The binder covered a surface of a DUF4440 domain-containing protein where a largely hydrophobic helix face lay beside strands bearing aromatic and charged side chains, with loops around the rim. The binder itself was a 63-residue minibinder that engaged this surface through two helices and the loop between them.

Target sequence: MKLSDEEGRAVRAAMRGELRLLEPEVRASPEAVSELLDPEFTEFGASGRRYDRASILAVTSAVEEYGPGPEVTDLSGRLLAPDLVHLTYATVRDGLLFRRSSVWRRSGGAWRMYFHQGTPAGPLRPGGENPEVVPGDAA

Starting binder sequence: VPMIPPTPRQLRRIRRKASLLYEAALDFFGMSKKPAKRMTRAAFRKLVRRVARRNAAVGPNDD

This is the structural model for those sequences.
Amino acid sequence: MKLSDEEGRAVRAAMRGELRLLEPEVRASPEAVSELLDPEFTEFGASGRRYDRASILAVTSAVEEYGPGPEVTDLSGRLLAPDLVHLTYATVRDGLLFRRSSVWRRSGGAWRMYFHQGTPAGPLRPGGENPEVVPGDAA
Amino acid sequence: VPMIPPTPRQLRRIRRKASLLYEAALDFFGMSKKPAKRMTRAAFRKLVRRVARRNAAVGPNDD
């Protein structure tokens, strides 16, 4: 099997899992969420708060309904190691942009979210994504 | 029906869980603030009722 074929399958599997976690039906199901979270899952939220697998599952069990998920743009992924995919993407909530990064880990043939971080990026800018690089001194 | 209200320790635990739910709704699930607040208030009431029923059945133990 060529490496590019394996990378494509791994990245697509992680992307499907990421998008599933944003579906209202999945978010309302502790069983579905538990299948998508690594046993060692952690997150640093956009607020700076730390979450773990137990805390996320505990909150899903208390919820009767969720609203629609955020829009996702710029979803990109890379296979960093045979069992590790890194995803990056953006979401918009109430006119505010958030840049998000997740790491997915494969174990037992299944891809599960190992880590997620959200970073607030301010109000949604007109025109797009191009000017995100912070300039270096000479570069 | 003789429901027994949560103890102060139980209430602190319920409030902590509701606060975590609200923050996770914003941070992990990407919800807008107004729906997240509504959901959290509903979850808080549900947790209070559940604890009150358990207290009535087995006693208001803090563990």

All structures and outcomes described here were computed, and none was checked by experiment.

## Candidate 1: F29V

F29V was predicted to destabilize the complex relative to the starting design. F29, at the end of the binder's first helix, had rested against target R27, T60 and Y66. With valine, no reliable binding pose emerged, suggesting that the smaller side chain could not span this site.

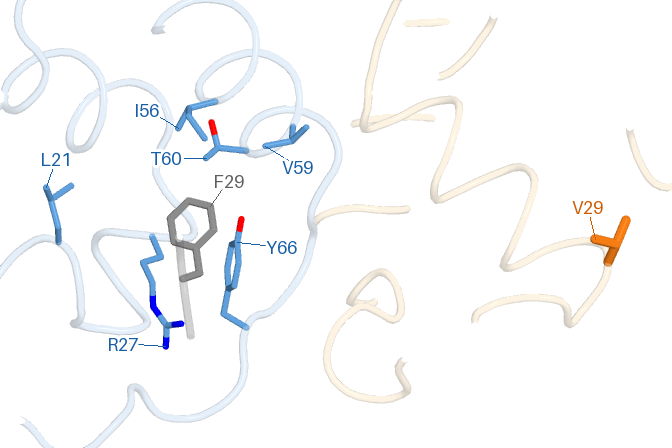
F29V overlaid on the earlier pose near target R27, T60 and Y66, with the old side chain gray, the new one orange and target residues blue. Dashes in these pictures mark polar contacts in a single prediction; the text counts only contacts that most of the models share.

## Candidate 2: E23S

The predicted effect of E23S, in the first helix, was negative. The glutamate had made a backbone hydrogen bond to target Y51, whereas the serine variant could not be placed with confidence. Serine offers the same backbone groups, so that contact did not explain the loss.

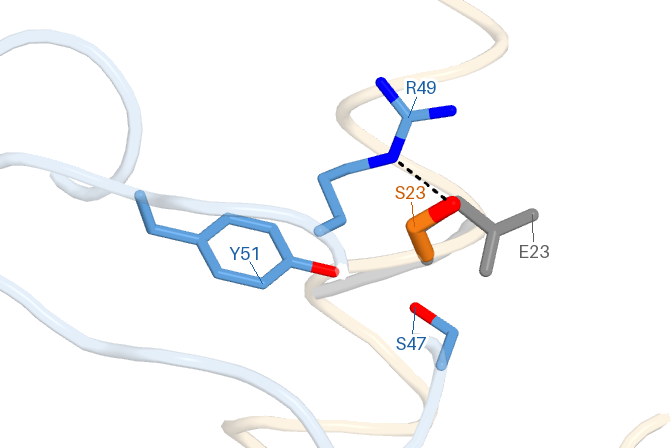
E23S beside target S47, R49 and Y51.

## Candidate 3: E23L

E23L left predicted stability about unchanged and was not kept. The bond to target Y51 disappeared, and leucine found no lasting partner. Because the binder adopted a different pose, the result said little about leucine in the original site.

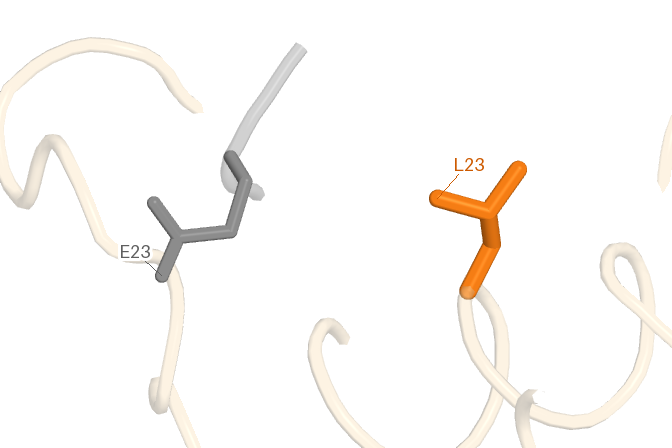
E23L with the old binder laid onto the new pose and no target residue near enough to draw.

## Candidate 4: E23Q

E23Q was predicted to destabilize the complex. Glutamine preserves the size of glutamate without its charge, yet the arrangement with a backbone bond to target Y51 gave way to an uncertain pose. Charge loss alone was a poor explanation, since uncharged leucine had been tolerated.

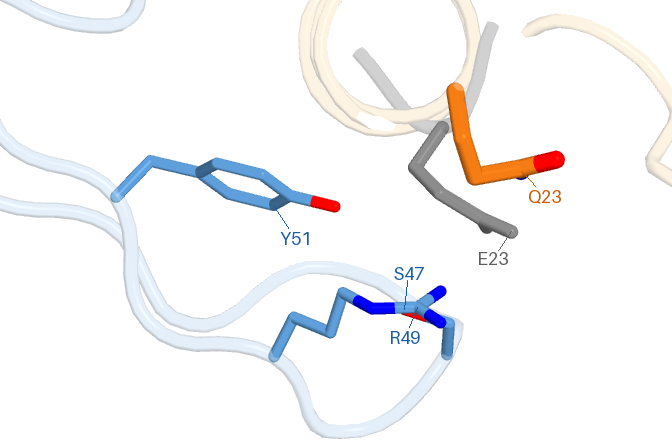
E23Q near target S47, R49 and Y51.

## Candidate 5: A24V

A24V had a large positive predicted effect. Alanine, in the first helix, had touched only target Y51, while valine reached Y51, I56 and V59. Its two extra methyl groups probably filled a hydrophobic gap between the target's strand and helix. Binder K17 also gained a hydrogen bond to the backbone of target A58, although binder F29 lost some contacts. This became the best design so far.

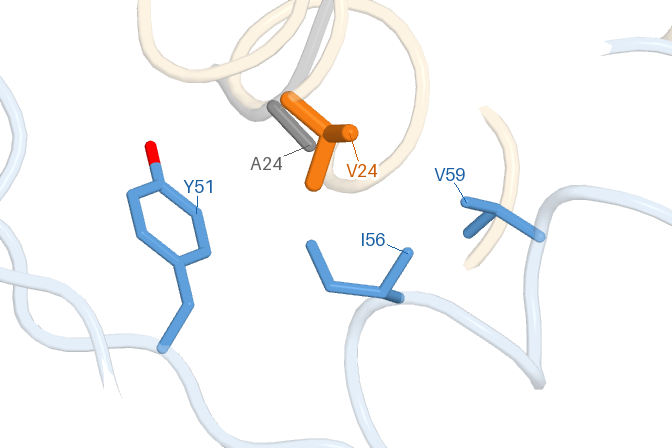
A24V among target Y51, I56 and V59.

## Candidate 6: K33R

K33R, in the second helix, was predicted to be neutral and was not adopted. Both residues made a backbone hydrogen bond to target D94. Arginine also leaned against D94 and avoided lysine's close approach to the like-charged target R93, without evident benefit.

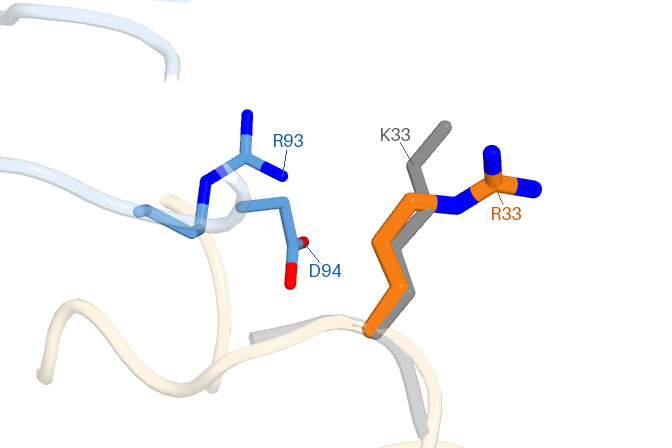
K33R beside target R93 and D94.

## Candidate 7: V24A, L47E, R50E

Together, V24A, L47E and R50E were predicted to destabilize the complex. Alanine retained contact with target Y51 but lost I56 and V59. In the second helix, L47 had met target A62 and R50 had grazed target S61, while neither glutamate held a contact. The reversal at position 24 plausibly contributed, given candidate 5, but the individual effects were not separated.

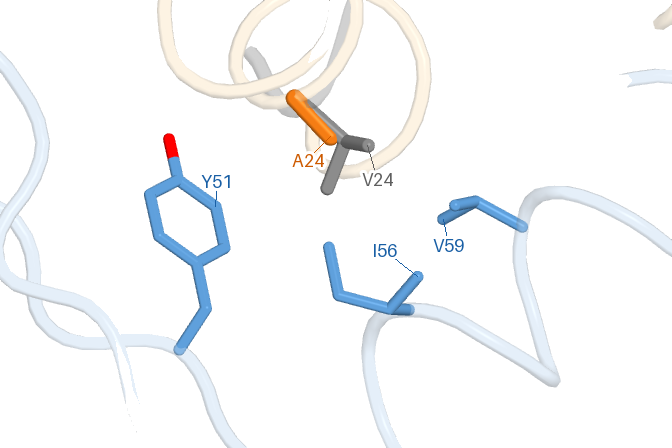
V24A among target Y51, I56 and V59.

## Candidate 8: M31E

For M31E, in the connecting loop, the predicted effect was strongly negative. Methionine had lain against target Y66, and the glutamate variant yielded no dependable pose. A carboxylate, which is costly to remove from water, was probably a poor substitute beside that aromatic ring.

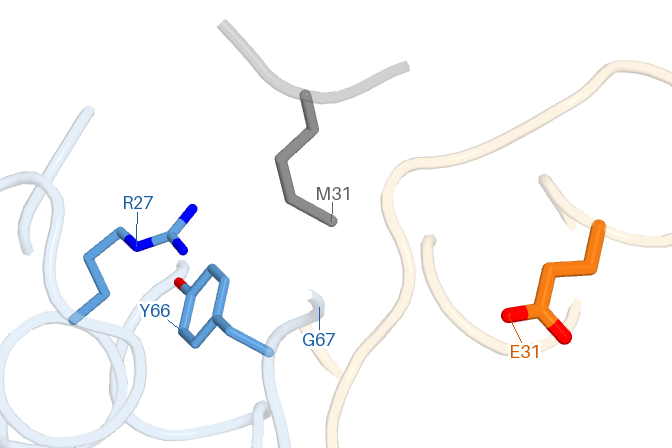
M31E overlaid on the earlier pose near target R27, Y66 and G67.

## Candidate 9: K17F

K17F made little difference to predicted stability. This first-helix position exchanged its hydrogen bond to the target A58 backbone for nonpolar contact with A58, V59 and A62. Elsewhere, binder F29 gained a contact while F28, A43 and K46 lost contacts, so the changes may have cancelled. The A24V variant remained the best design so far.

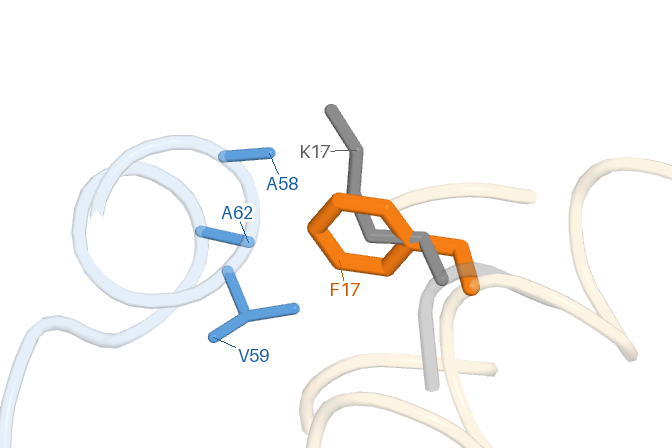
K17F against target A58, V59 and A62.

## Candidate 10: L21V, E23Y, A25L

The first-helix mutations L21V, E23Y and A25L were jointly predicted to stabilize the complex. V21 kept contact with target V59 but gave up V63. Y23 lay against target S47 and R49 and retained the backbone bond to Y51, losing the salt bridge that glutamate had by then formed with R49. L25 reached target V59 and Y66, where alanine had made no lasting contact, and binder F29 gained contacts with target R27, I56 and T60. Broader hydrophobic coverage may have helped, though no single mutation could be credited. All three were carried forward.

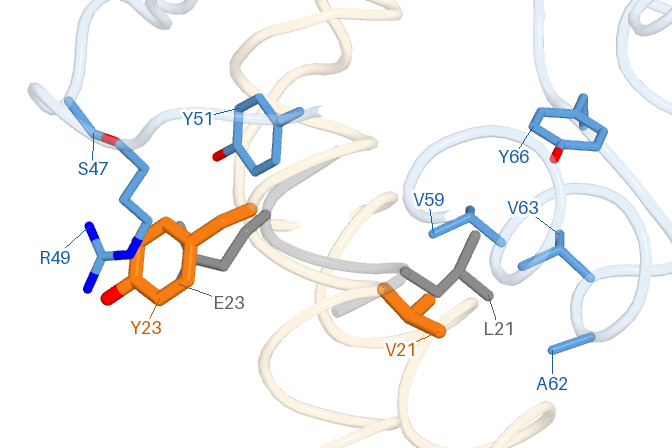
E23Y and L21V with target S47, R49, Y51, V59 and V63.

## Candidate 11: L25F

L25F had a negative predicted effect. Phenylalanine kept leucine's contacts with target V59 and Y66 and added V63, but binder F29 lost touch with target I56. The rigid ring may have crowded its neighbor one helical turn away.

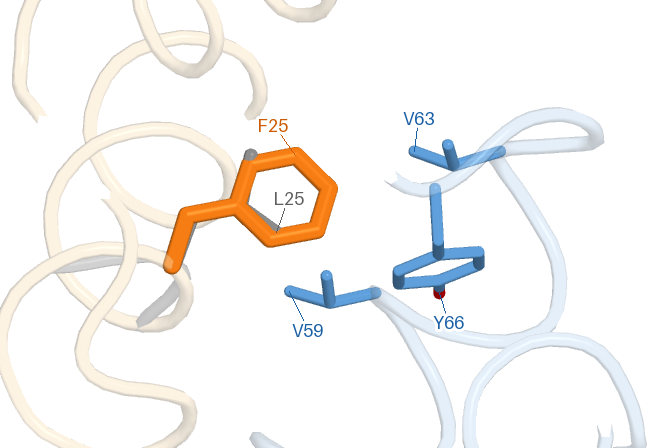
L25F against target V59, V63 and Y66.

## Candidate 12: D27L

D27L was predicted to destabilize the complex severely. This first-helix aspartate had hydrogen-bonded to target Y51 and to both the side chain and backbone of S47. Leucine preserved only the contact with target G45 and the backbone bond to R100. Though similar in shape, its side chain cannot accept hydrogen bonds and probably left the target's donors unsatisfied.

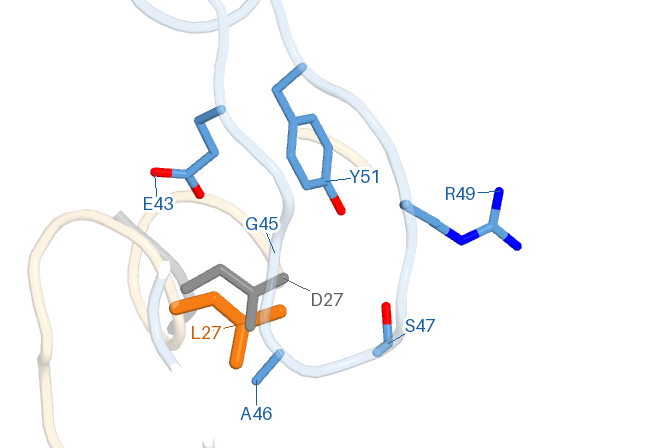
D27L near target G45, A46, S47 and Y51.

## Candidate 13: Y23Q

With Y23Q, predicted stability held steady. Glutamine maintained the backbone bond to target Y51, lost tyrosine's contact with S47 and added a hydrogen bond to R49. The exchange appeared even, and tyrosine was retained.

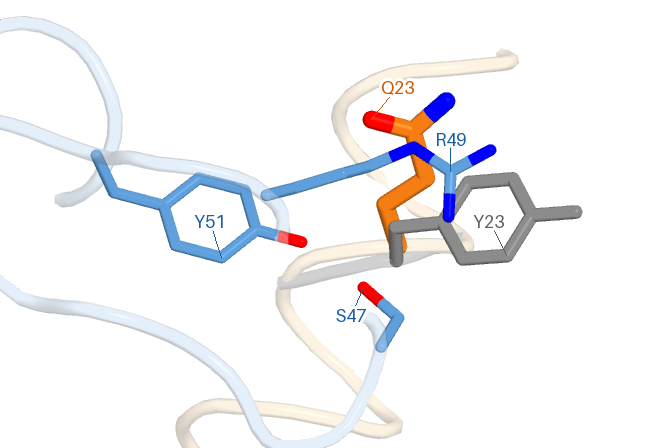
Y23Q beside target S47, R49 and Y51.

## Candidate 14: P8R, G30S, M39A

The combined predicted effect of P8R, G30S and M39A was neutral. Position 8 made no stable target contact before or after. In the loop, serine met target P70 and hydrogen-bonded to R100, both of which glycine had only brushed. In the second helix, alanine lost methionine's contact with target Y66. Gain and loss may have balanced, and none of the mutations was kept.

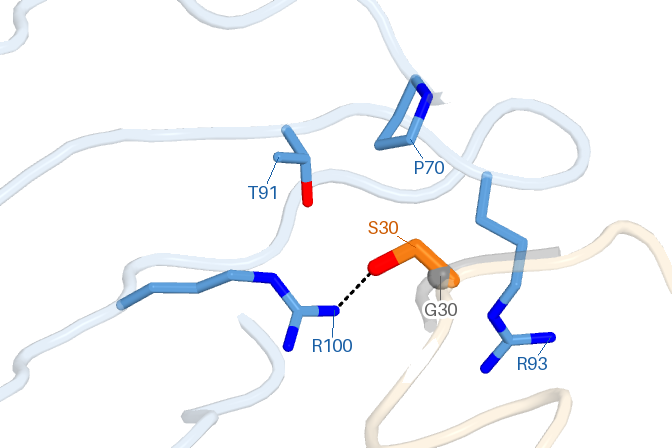
G30S near target P70, R93 and R100.

## Candidate 15: Y23M, P35D, K46R

Y23M, P35D and K46R together were predicted neither to stabilize nor to destabilize the complex. M23 touched target R49 and Y51 without tyrosine's backbone bond, and position 35 remained unengaged. In the second helix, R46 preserved lysine's salt bridge to target E64 and added a hydrogen bond to the S61 backbone, while binder S32 lost its bond to target D94. The set was not carried forward.

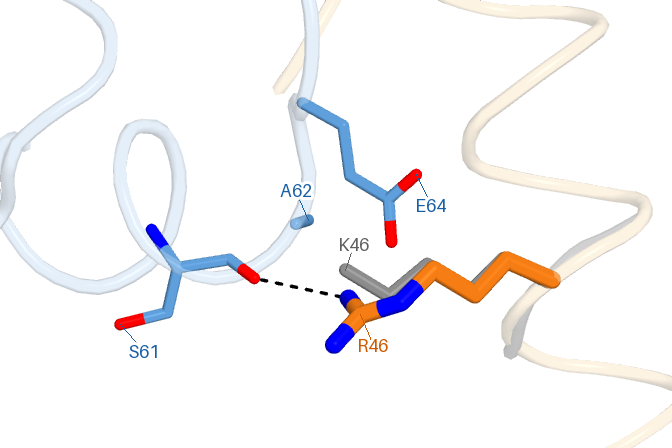
K46R beside target S61, A62 and E64.

## Candidate 16: K17F

K17F, now introduced into candidate 10, was predicted to stabilize the complex. Lysine no longer had a steady partner, whereas phenylalanine covered target A58 and A62, and binder L20 regained contact with target V59. These small alanines offer a flat, nonpolar surface for a ring. Unlike in candidate 9, no lysine hydrogen bond was sacrificed, which may explain the different outcome. This became the best design so far.

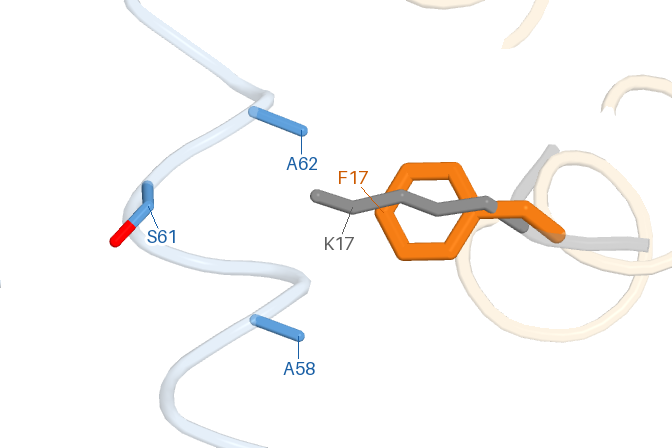
K17F against target A58, S61 and A62.

## Candidate 17: Y23G

Y23G had no appreciable predicted effect and was not kept. Glycine lost the ring's contacts with target S47 and R49 but retained the backbone bond to Y51. Binder S19 formed new hydrogen bonds to target R49, possibly compensating for the missing side chain.

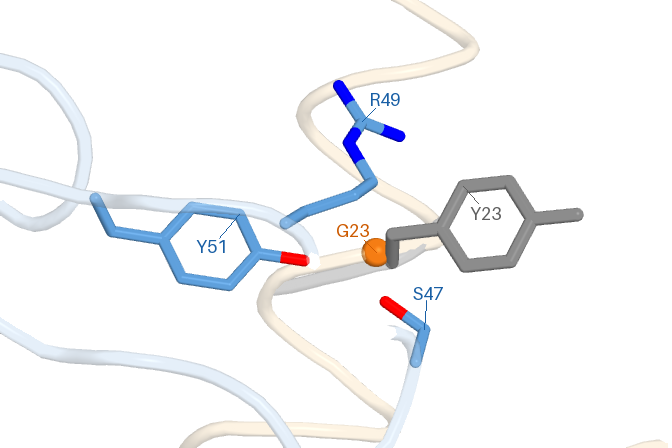
Y23G near target S47, R49 and Y51.

## Final design and target preferences

Candidate 16 was the best overall. It carried K17F, L21V, E23Y, A24V and A25L, had a confidently modelled interface, and was predicted to form a far more stable complex than the starting design.

Final binder sequence: VPMIPPTPRQLRRIRRFASLVYYVLLDFFGMSKKPAKRMTRAAFRKLVRRVARRNAAVGPNDD

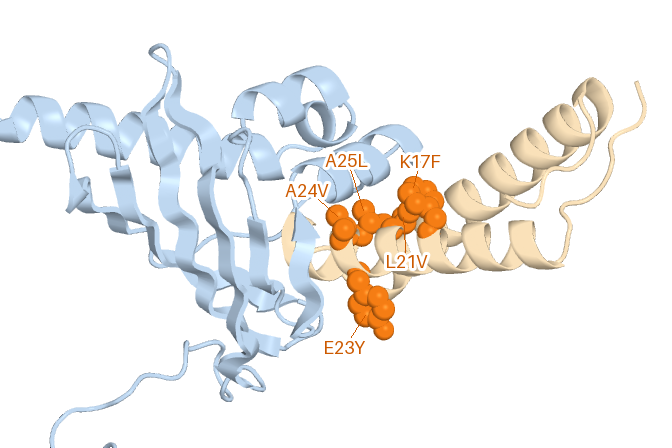
The final complex, with the target pale blue, the binder pale orange and side chains that differ from the start as orange spheres.

The predictions favored a binder helix with a closely fitted hydrophobic face. Valine at binder position 24, against target Y51, I56 and V59, gave the clearest gain. Phenylalanine was preferred at position 29, against target R27, I56, T60 and Y66, and, in the later background, at position 17, over target A58 and A62. Leucine suited position 25. Binder F28 contacted target F41, E43, I56 and M113 but was never varied. Beside this face, the models favored aspartate at position 27 to accept hydrogen bonds from target S47 and Y51.

The predictions argued against smaller side chains at binder positions 24 and 29, an aromatic ring at 25, a nonpolar replacement at 27 and a negative charge at 31. Position 23 was sensitive in the starting design but tolerated very different residues later, and swapping lysine for arginine in the second helix brought no evident advantage.